# Substitutions in a nanobody against a Pseudomonas AprI/Inh family metalloprotease inhibitor

Target: MLLAFGVSGVAMADSQVLPRASEVAGRWQAKSQAGANCSFELQEKDRAVLDPQHCLTSILGFVANSWLVQPDGIVIAGAGLAMPMLFSRRDAGRYSARSKAGVTLWIERGDY

Starting nanobody (numbered sequentially, like the target): EVQLVESGGGLVQAGGSLRLSCVASGIDISTHSMAWYRQPPGNERDWVATIINQSALYADSVKGRFTVSRDNAKNTLYLQMNSLEPEDTATYYCWDNNSEIWGQGTLVTVSS

The predicted pose of the binder on its target:
Amino acid sequence: MLLAFGVSGVAMADSQVLPRASEVAGRWQAKSQAGANCSFELQEKDRAVLDPQHCLTSILGFVANSWLVQPDGIVIAGAGLAMPMLFSRRDAGRYSARSKAGVTLWIERGDY
Amino acid sequence: EVQLVESGGGLVQAGGSLRLSCVASGIDISTHSMAWYRQPPGNERDWVATIINQSALYADSVKGRFTVSRDNAKNTLYLQMNSLEPEDTATYYCWDNNSEIWGQGTLVTVSS
């Protein structure tokens, strides 16, 4: 259950129990500590990211096009040399990351 | 039919190296996000490394010692494991994010 590396009380999901992409796909909102807010979509097909207004791009600092689920969160990646961003799971449907500037970013399930 | 077949496991002394291979058939993995997981005896399956776009992510416990890579001409994902420790003993599994298919696993035993 626990990672051995000094993280007490943080439950790590069983590696066999990855959420399926169909369960994670859908409408999401991205928010920043600075007050930015953006809707985007995680698509099951091709694991694509849909952000037609480039709102997510301004929050992330790169154009996102791919995603995947890990036991500890959701990874969002872009083309080229952009470093992927891991949004760590905080609770059901809510994930967070830190930007290069140290600003906290969240992604959360949106309405639909 | 999609299959992932791992190989390269075995018995190795602590401090040694192994390279694991994961050969994919029935799909082209060149644009897929993929990962290595491991299941230590009697424990849960843990995330080890991920390849997404042109980037790689690693669990803290293996960072600097393990390298994930891909050879698209051979449709093969690799895990180079250096400076092996007894705690690295596990069955190692290849996982393809885009198809959500697991391989059958290859056993690595690191003796002290």

All structures and changes in binding below came from calculation rather than experiment.

## 1. S33I

S33I, in CDR1, was predicted to be severely damaging. Serine had only grazed target L68. Isoleucine pressed against it, but binder T50 and I52 lost their contacts with that leucine, and I52 also left target P84. The larger side chain probably crowded its CDR2 neighbors away.

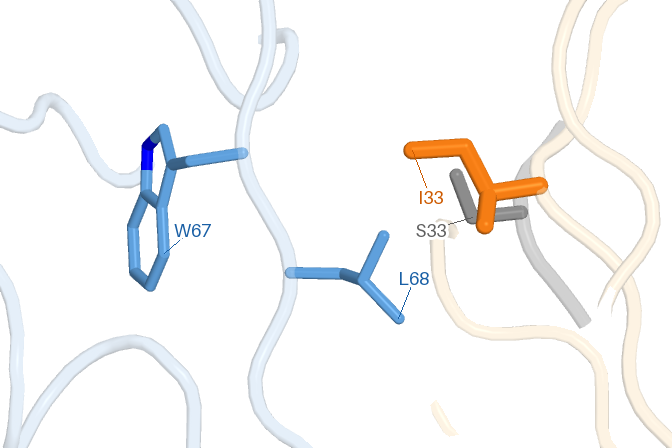
S33I beside target W67 and L68, with the old side chain gray, the new one orange and target residues blue. The close-ups each come from a single predicted structure, whose polar contacts are dashed; the description keeps to bonds found in a majority of the models.

## 2. L57Y, N97Y, E100K

Combining L57Y in CDR2 with N97Y and E100K in CDR3 gave a far poorer predicted binder, docked differently. Position 57 moved from target V75 to P71, and position 97 gave up hydrogen bonds to target R47 and W67 for one to Q70. The charge reversal at 100 removed a salt bridge with target R47. Any of these could have driven the shift.

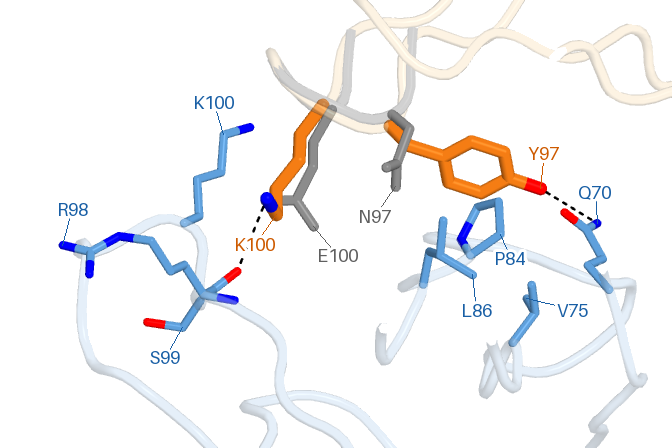
N97Y and E100K near target Q70, V75, P84 and K100, with the old binder laid onto the new pose.

## 3. L57K

The calculation strongly disfavored L57K. Leucine had rested against target V75, whereas the lysine candidate could not be placed reliably. A charge likely suited this hydrophobic spot poorly.

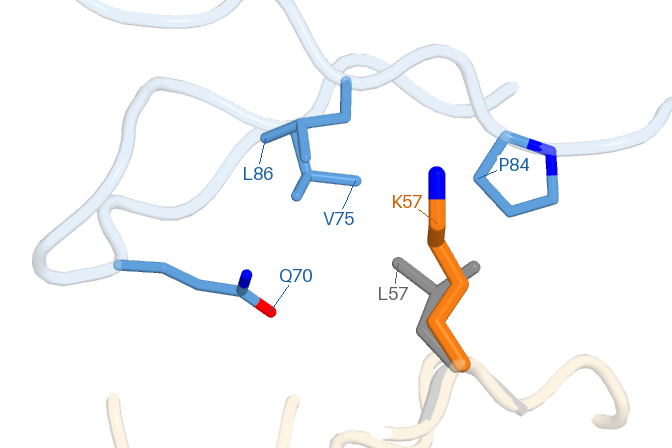
L57K laid onto the earlier pose, near target Q70, V75, P84 and L86.

## 4. T50L

T50L, in CDR2, was predicted to be tolerated, with no clear gain. Threonine had contacted target L68 and hydrogen-bonded to Q70; leucine only brushed these and V75. Binder W47 lost its bond to target Q70 too, suggesting that neither bond was essential. The starting design remained the current lead.

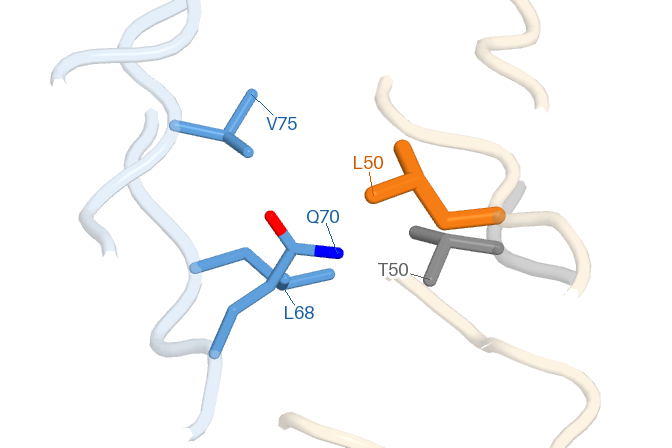
T50L beside target L68, Q70 and V75.

## 5. T50A, I52T, W95R

The candidate with T50A and I52T in CDR2 and W95R in CDR3 underperformed badly in silico. No dependable pose emerged. Binder I52 had nestled among target L68, V75, A77 and P84, W95 had met L18, and T50 had met L68 and Q70. Giving up so much nonpolar surface was a plausible cause, though the individual costs were unknown.

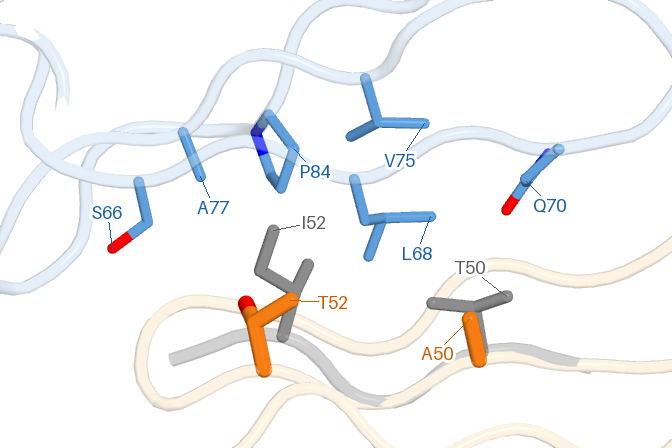
I52T and T50A laid onto the earlier pose, near target L68, Q70, V75, A77 and P84.

## 6. S33A, L57I, N98K

Together, S33A, L57I and the CDR3 substitution N98K made little predicted difference. Alanine, like serine, just skimmed target L68, and isoleucine reached P84 as well as V75. Lysine kept the backbone hydrogen bond to target R47 and added a salt bridge with D46. The extra contacts brought no net benefit, and the set was not kept.

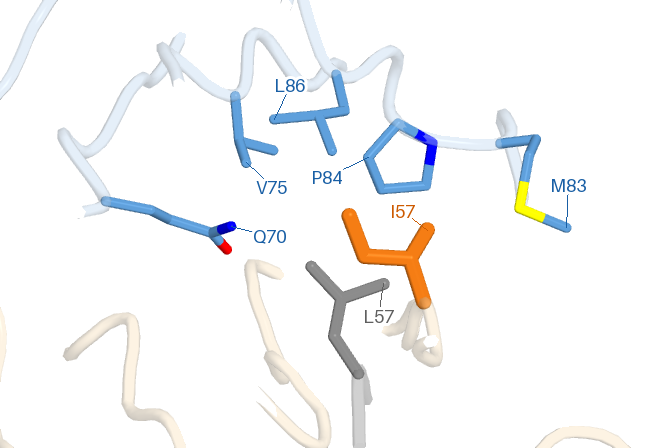
L57I near target V75, M83, P84 and L86.

## 7. S99T

S99T, in CDR3, outperformed the starting design in silico and became the current lead. Serine had made no consistent contact, and threonine only just reached target R47. Binder N97 gained packing against that arginine, while binder W47 lost its bond to target Q70. The branched threonine may have steadied the loop, but the contacts offered little explanation.

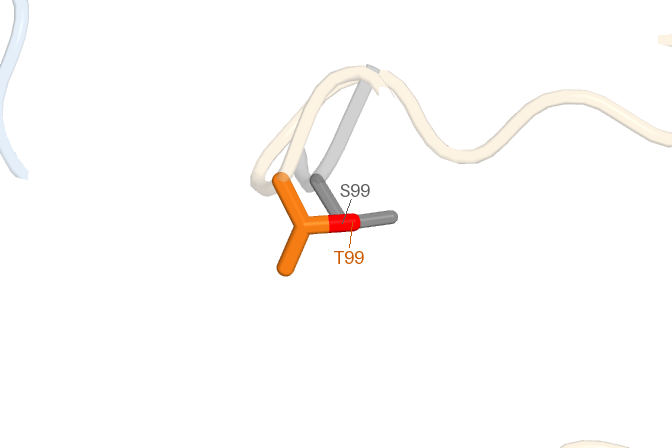
S99T, with no target residue close enough to draw.

## 8. N53S, L57M, N97D

N53S and L57M in CDR2, together with N97D, were expected to hurt binding. Serine kept the hydrogen bond to the target G78 backbone but lost those to N65 and S66. Methionine touched target V75 and P84. Aspartate formed a salt bridge with target R47 but lost the bond to the W67 backbone, which it could not donate as asparagine's amide could. The missing hydrogen bonds may have outweighed the new charge pair.

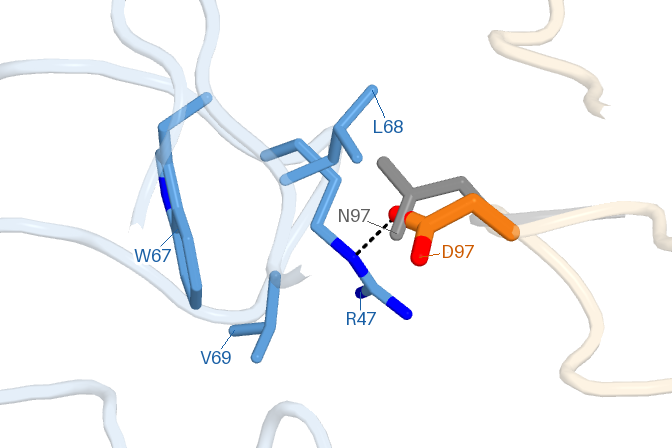
N97D among target R47, W67, L68 and V69.

## 9. I52L, N53D, E100F

I52L, N53D and E100F were heavily disfavored as a group by the calculation. The binding mode became uncertain. These substitutions reshaped the side chain lying against target L68, A77 and P84, removed the amide bonded to N65, S66 and G78, and took away the carboxylate paired with R20 and R47. Blame could not be assigned to just one.

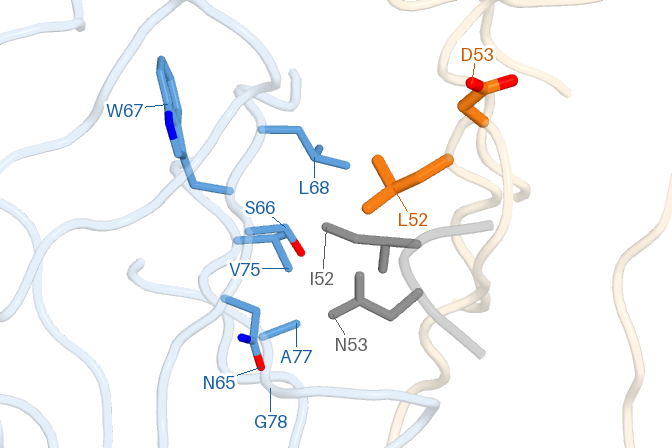
I52L and N53D near target N65, S66, L68, A77 and G78.

## 10. L57F

L57F alone produced a much poorer predicted binder than the current lead. Leucine had met target V75, but with phenylalanine the complex could not be modelled with confidence. Hydrophobicity was apparently not enough, and a rigid ring may have fitted worse than an aliphatic chain.

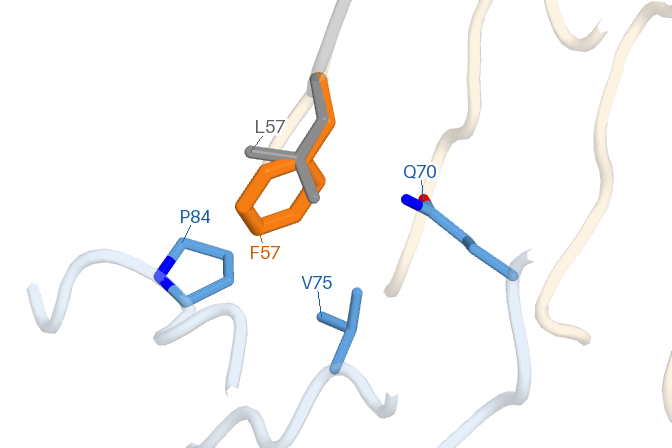
L57F laid onto the earlier pose, near target Q70, V75 and P84.

## 11. I52V, L57F, N98F

With I52V, L57F and N98F, the candidate fell far behind the current lead in silico. The shorter valine kept target A77 but lost S66, W67, L68 and P84. F57 did settle against target V75 and P84 here, and F98 lay against D46 and R47 with its backbone bond intact. Since L57F had already been costly alone, the harm could not be pinned on valine.

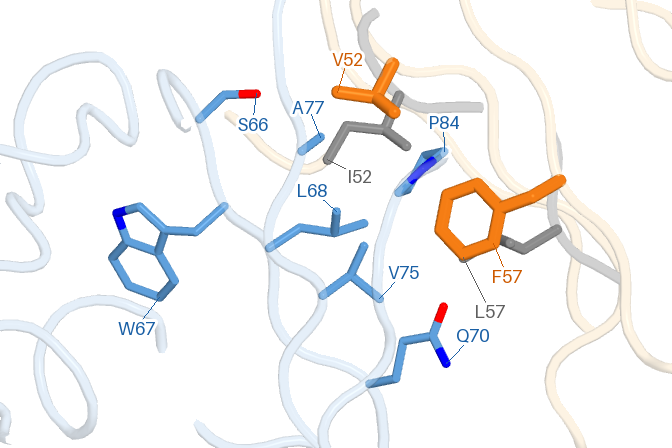
I52V and L57F near target L68, V75, A77 and P84.

## 12. Q54E, S55A, N98L

Q54E and S55A in CDR2, plus N98L, were predicted to be advantageous, and all three joined S99T in the current lead. Position 54 made no lasting contact before or after, and alanine met target P84 as serine had. Leucine kept the backbone bond to target R47 and added packing against D46.

Elsewhere, binder W47 regained its bond to target Q70, W95 reached target V69, and N97 added a hydrogen bond to target R47. The interface may have seated more snugly, but no single substitution could be credited.

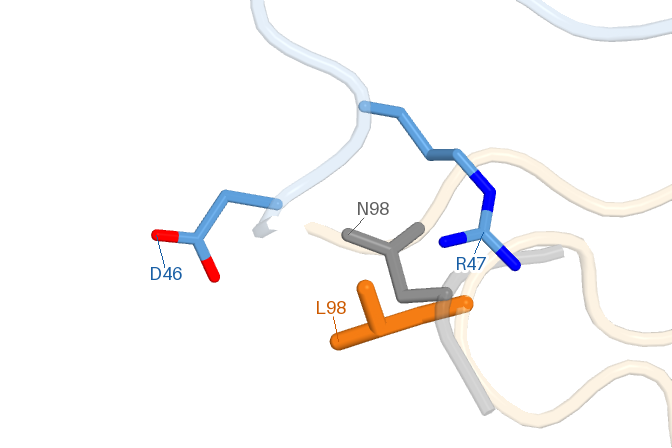
N98L beside target D46 and R47.

## 13. N97F

On its own, N97F was expected to hurt binding greatly. Phenylalanine retained the backbone bond to target R47 and the contact with L68, but lost the side-chain hydrogen bonds to R47 and the W67 backbone. Binder W47 and W95 also let go of target Q70 and V69, respectively. The small amide seemed to link two parts of the target in a way a ring could not.

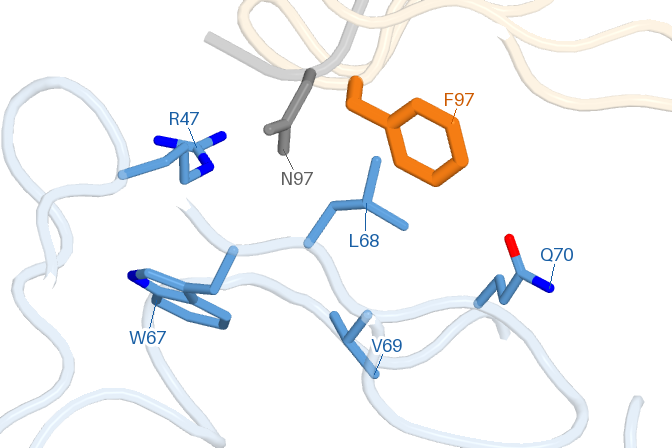
N97F among target R47, W67, L68, V69 and Q70.

## 14. T50S

The calculation was essentially indifferent to T50S, so threonine stayed. Serine preserved the hydrogen bond to target Q70 but, lacking the methyl group, no longer touched L68. Binder Y37 also lost contact with target L18. Taken with T50L, this suggested a forgiving position.

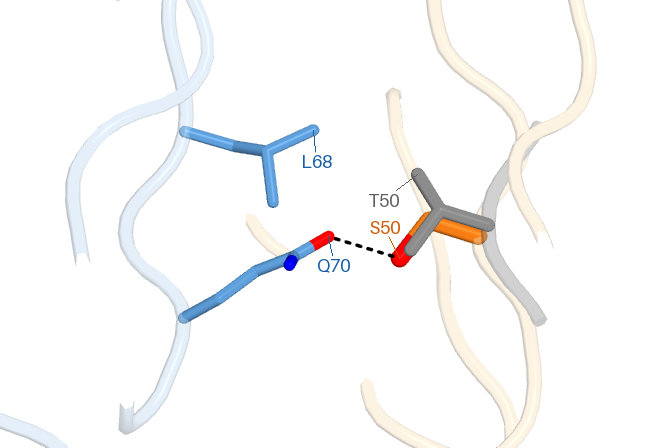
T50S beside target L68 and Q70.

## 15. N53L, L57I, N97M

N53L, L57I and N97M were jointly predicted to be very damaging. The nanobody adopted another pose, with L53 against target L81, I57 touching P84 but not V75, and M97 against L68 and V69. All the hydrogen bonds that both asparagines had made to the target disappeared. L57I had appeared in a tolerated candidate, so the lost amides were the likelier cause.

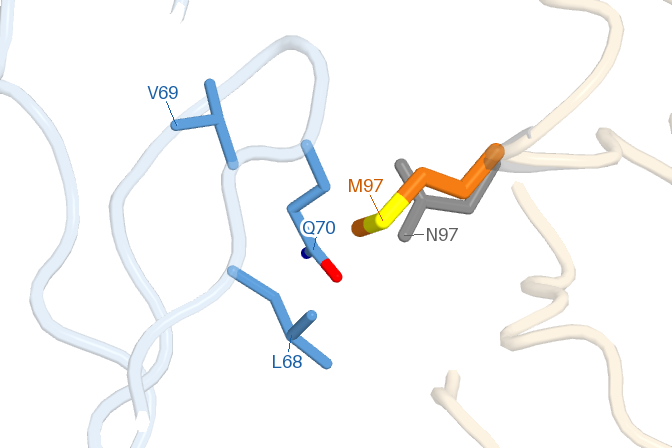
N97M near target L68, V69 and Q70, with the old binder laid onto the new pose.

## 16. I52E, L98T, E100R

I52E, L98T and E100R made a far poorer predicted binder than the current lead. No trustworthy pose was found. In the earlier arrangement, E52 would have faced nonpolar target L68, A77 and P84, T98 would have replaced the leucine against D46, and R100 would have confronted R20 and R47. Burying one charge and repelling another were both plausible penalties.

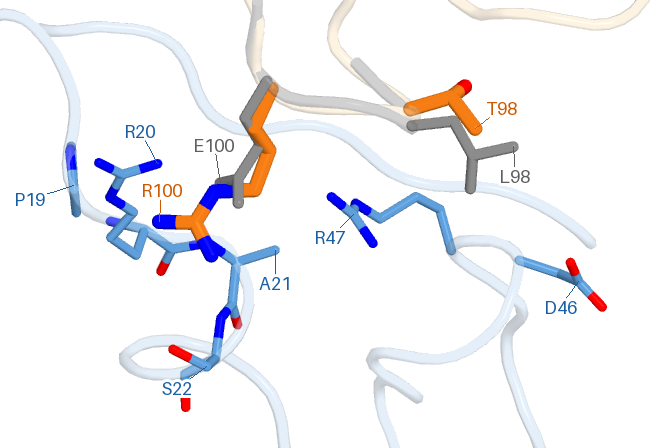
E100R and L98T laid onto the earlier pose, near target R20, A21, D46 and R47.

## The resulting design

Candidate 12, carrying Q54E, S55A, N98L and S99T, was the best overall. It far outperformed the start in silico, with a confidently modelled interface.

Final nanobody: EVQLVESGGGLVQAGGSLRLSCVASGIDISTHSMAWYRQPPGNERDWVATIINEAALYADSVKGRFTVSRDNAKNTLYLQMNSLEPEDTATYYCWDNLTEIWGQGTLVTVSS

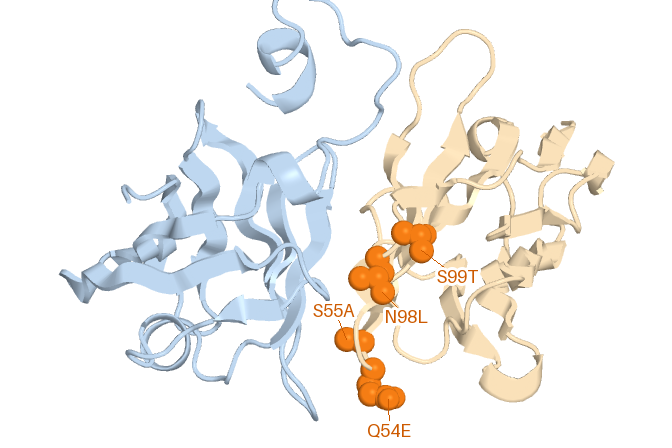
The whole final complex, with the target pale blue, the binder pale orange and the changed side chains as orange spheres.

## What the predictions favored for this target

The predictions favored aliphatic side chains over the target's L68, V75, A77 and P84 patch, with binder I52 at its center and L57 alongside. Lysine or phenylalanine at 57 and isoleucine at 33 were each very costly, whereas position 50 accepted serine or leucine. Binder Y37, W95 and W102 covered target L18, and binder W47 met target Q70, though the need for each aromatic was never tested alone.

The polar contacts called for binder N97 between target R47 and the W67 backbone, N53 beside target N65, S66 and G78, and an acidic E100 facing target R20 and R47. Only the case for N97 was isolated; the others, like that for I52, rested on combined substitutions.

The predicted gains came from keeping those anchors and adjusting nearby residues, with threonine at 99 and then E54, A55 and L98 together. The things to avoid were bulk at 33, charge in the hydrophobic patch, a positive residue facing the target's arginines, and trading the anchoring amides for hydrophobic side chains.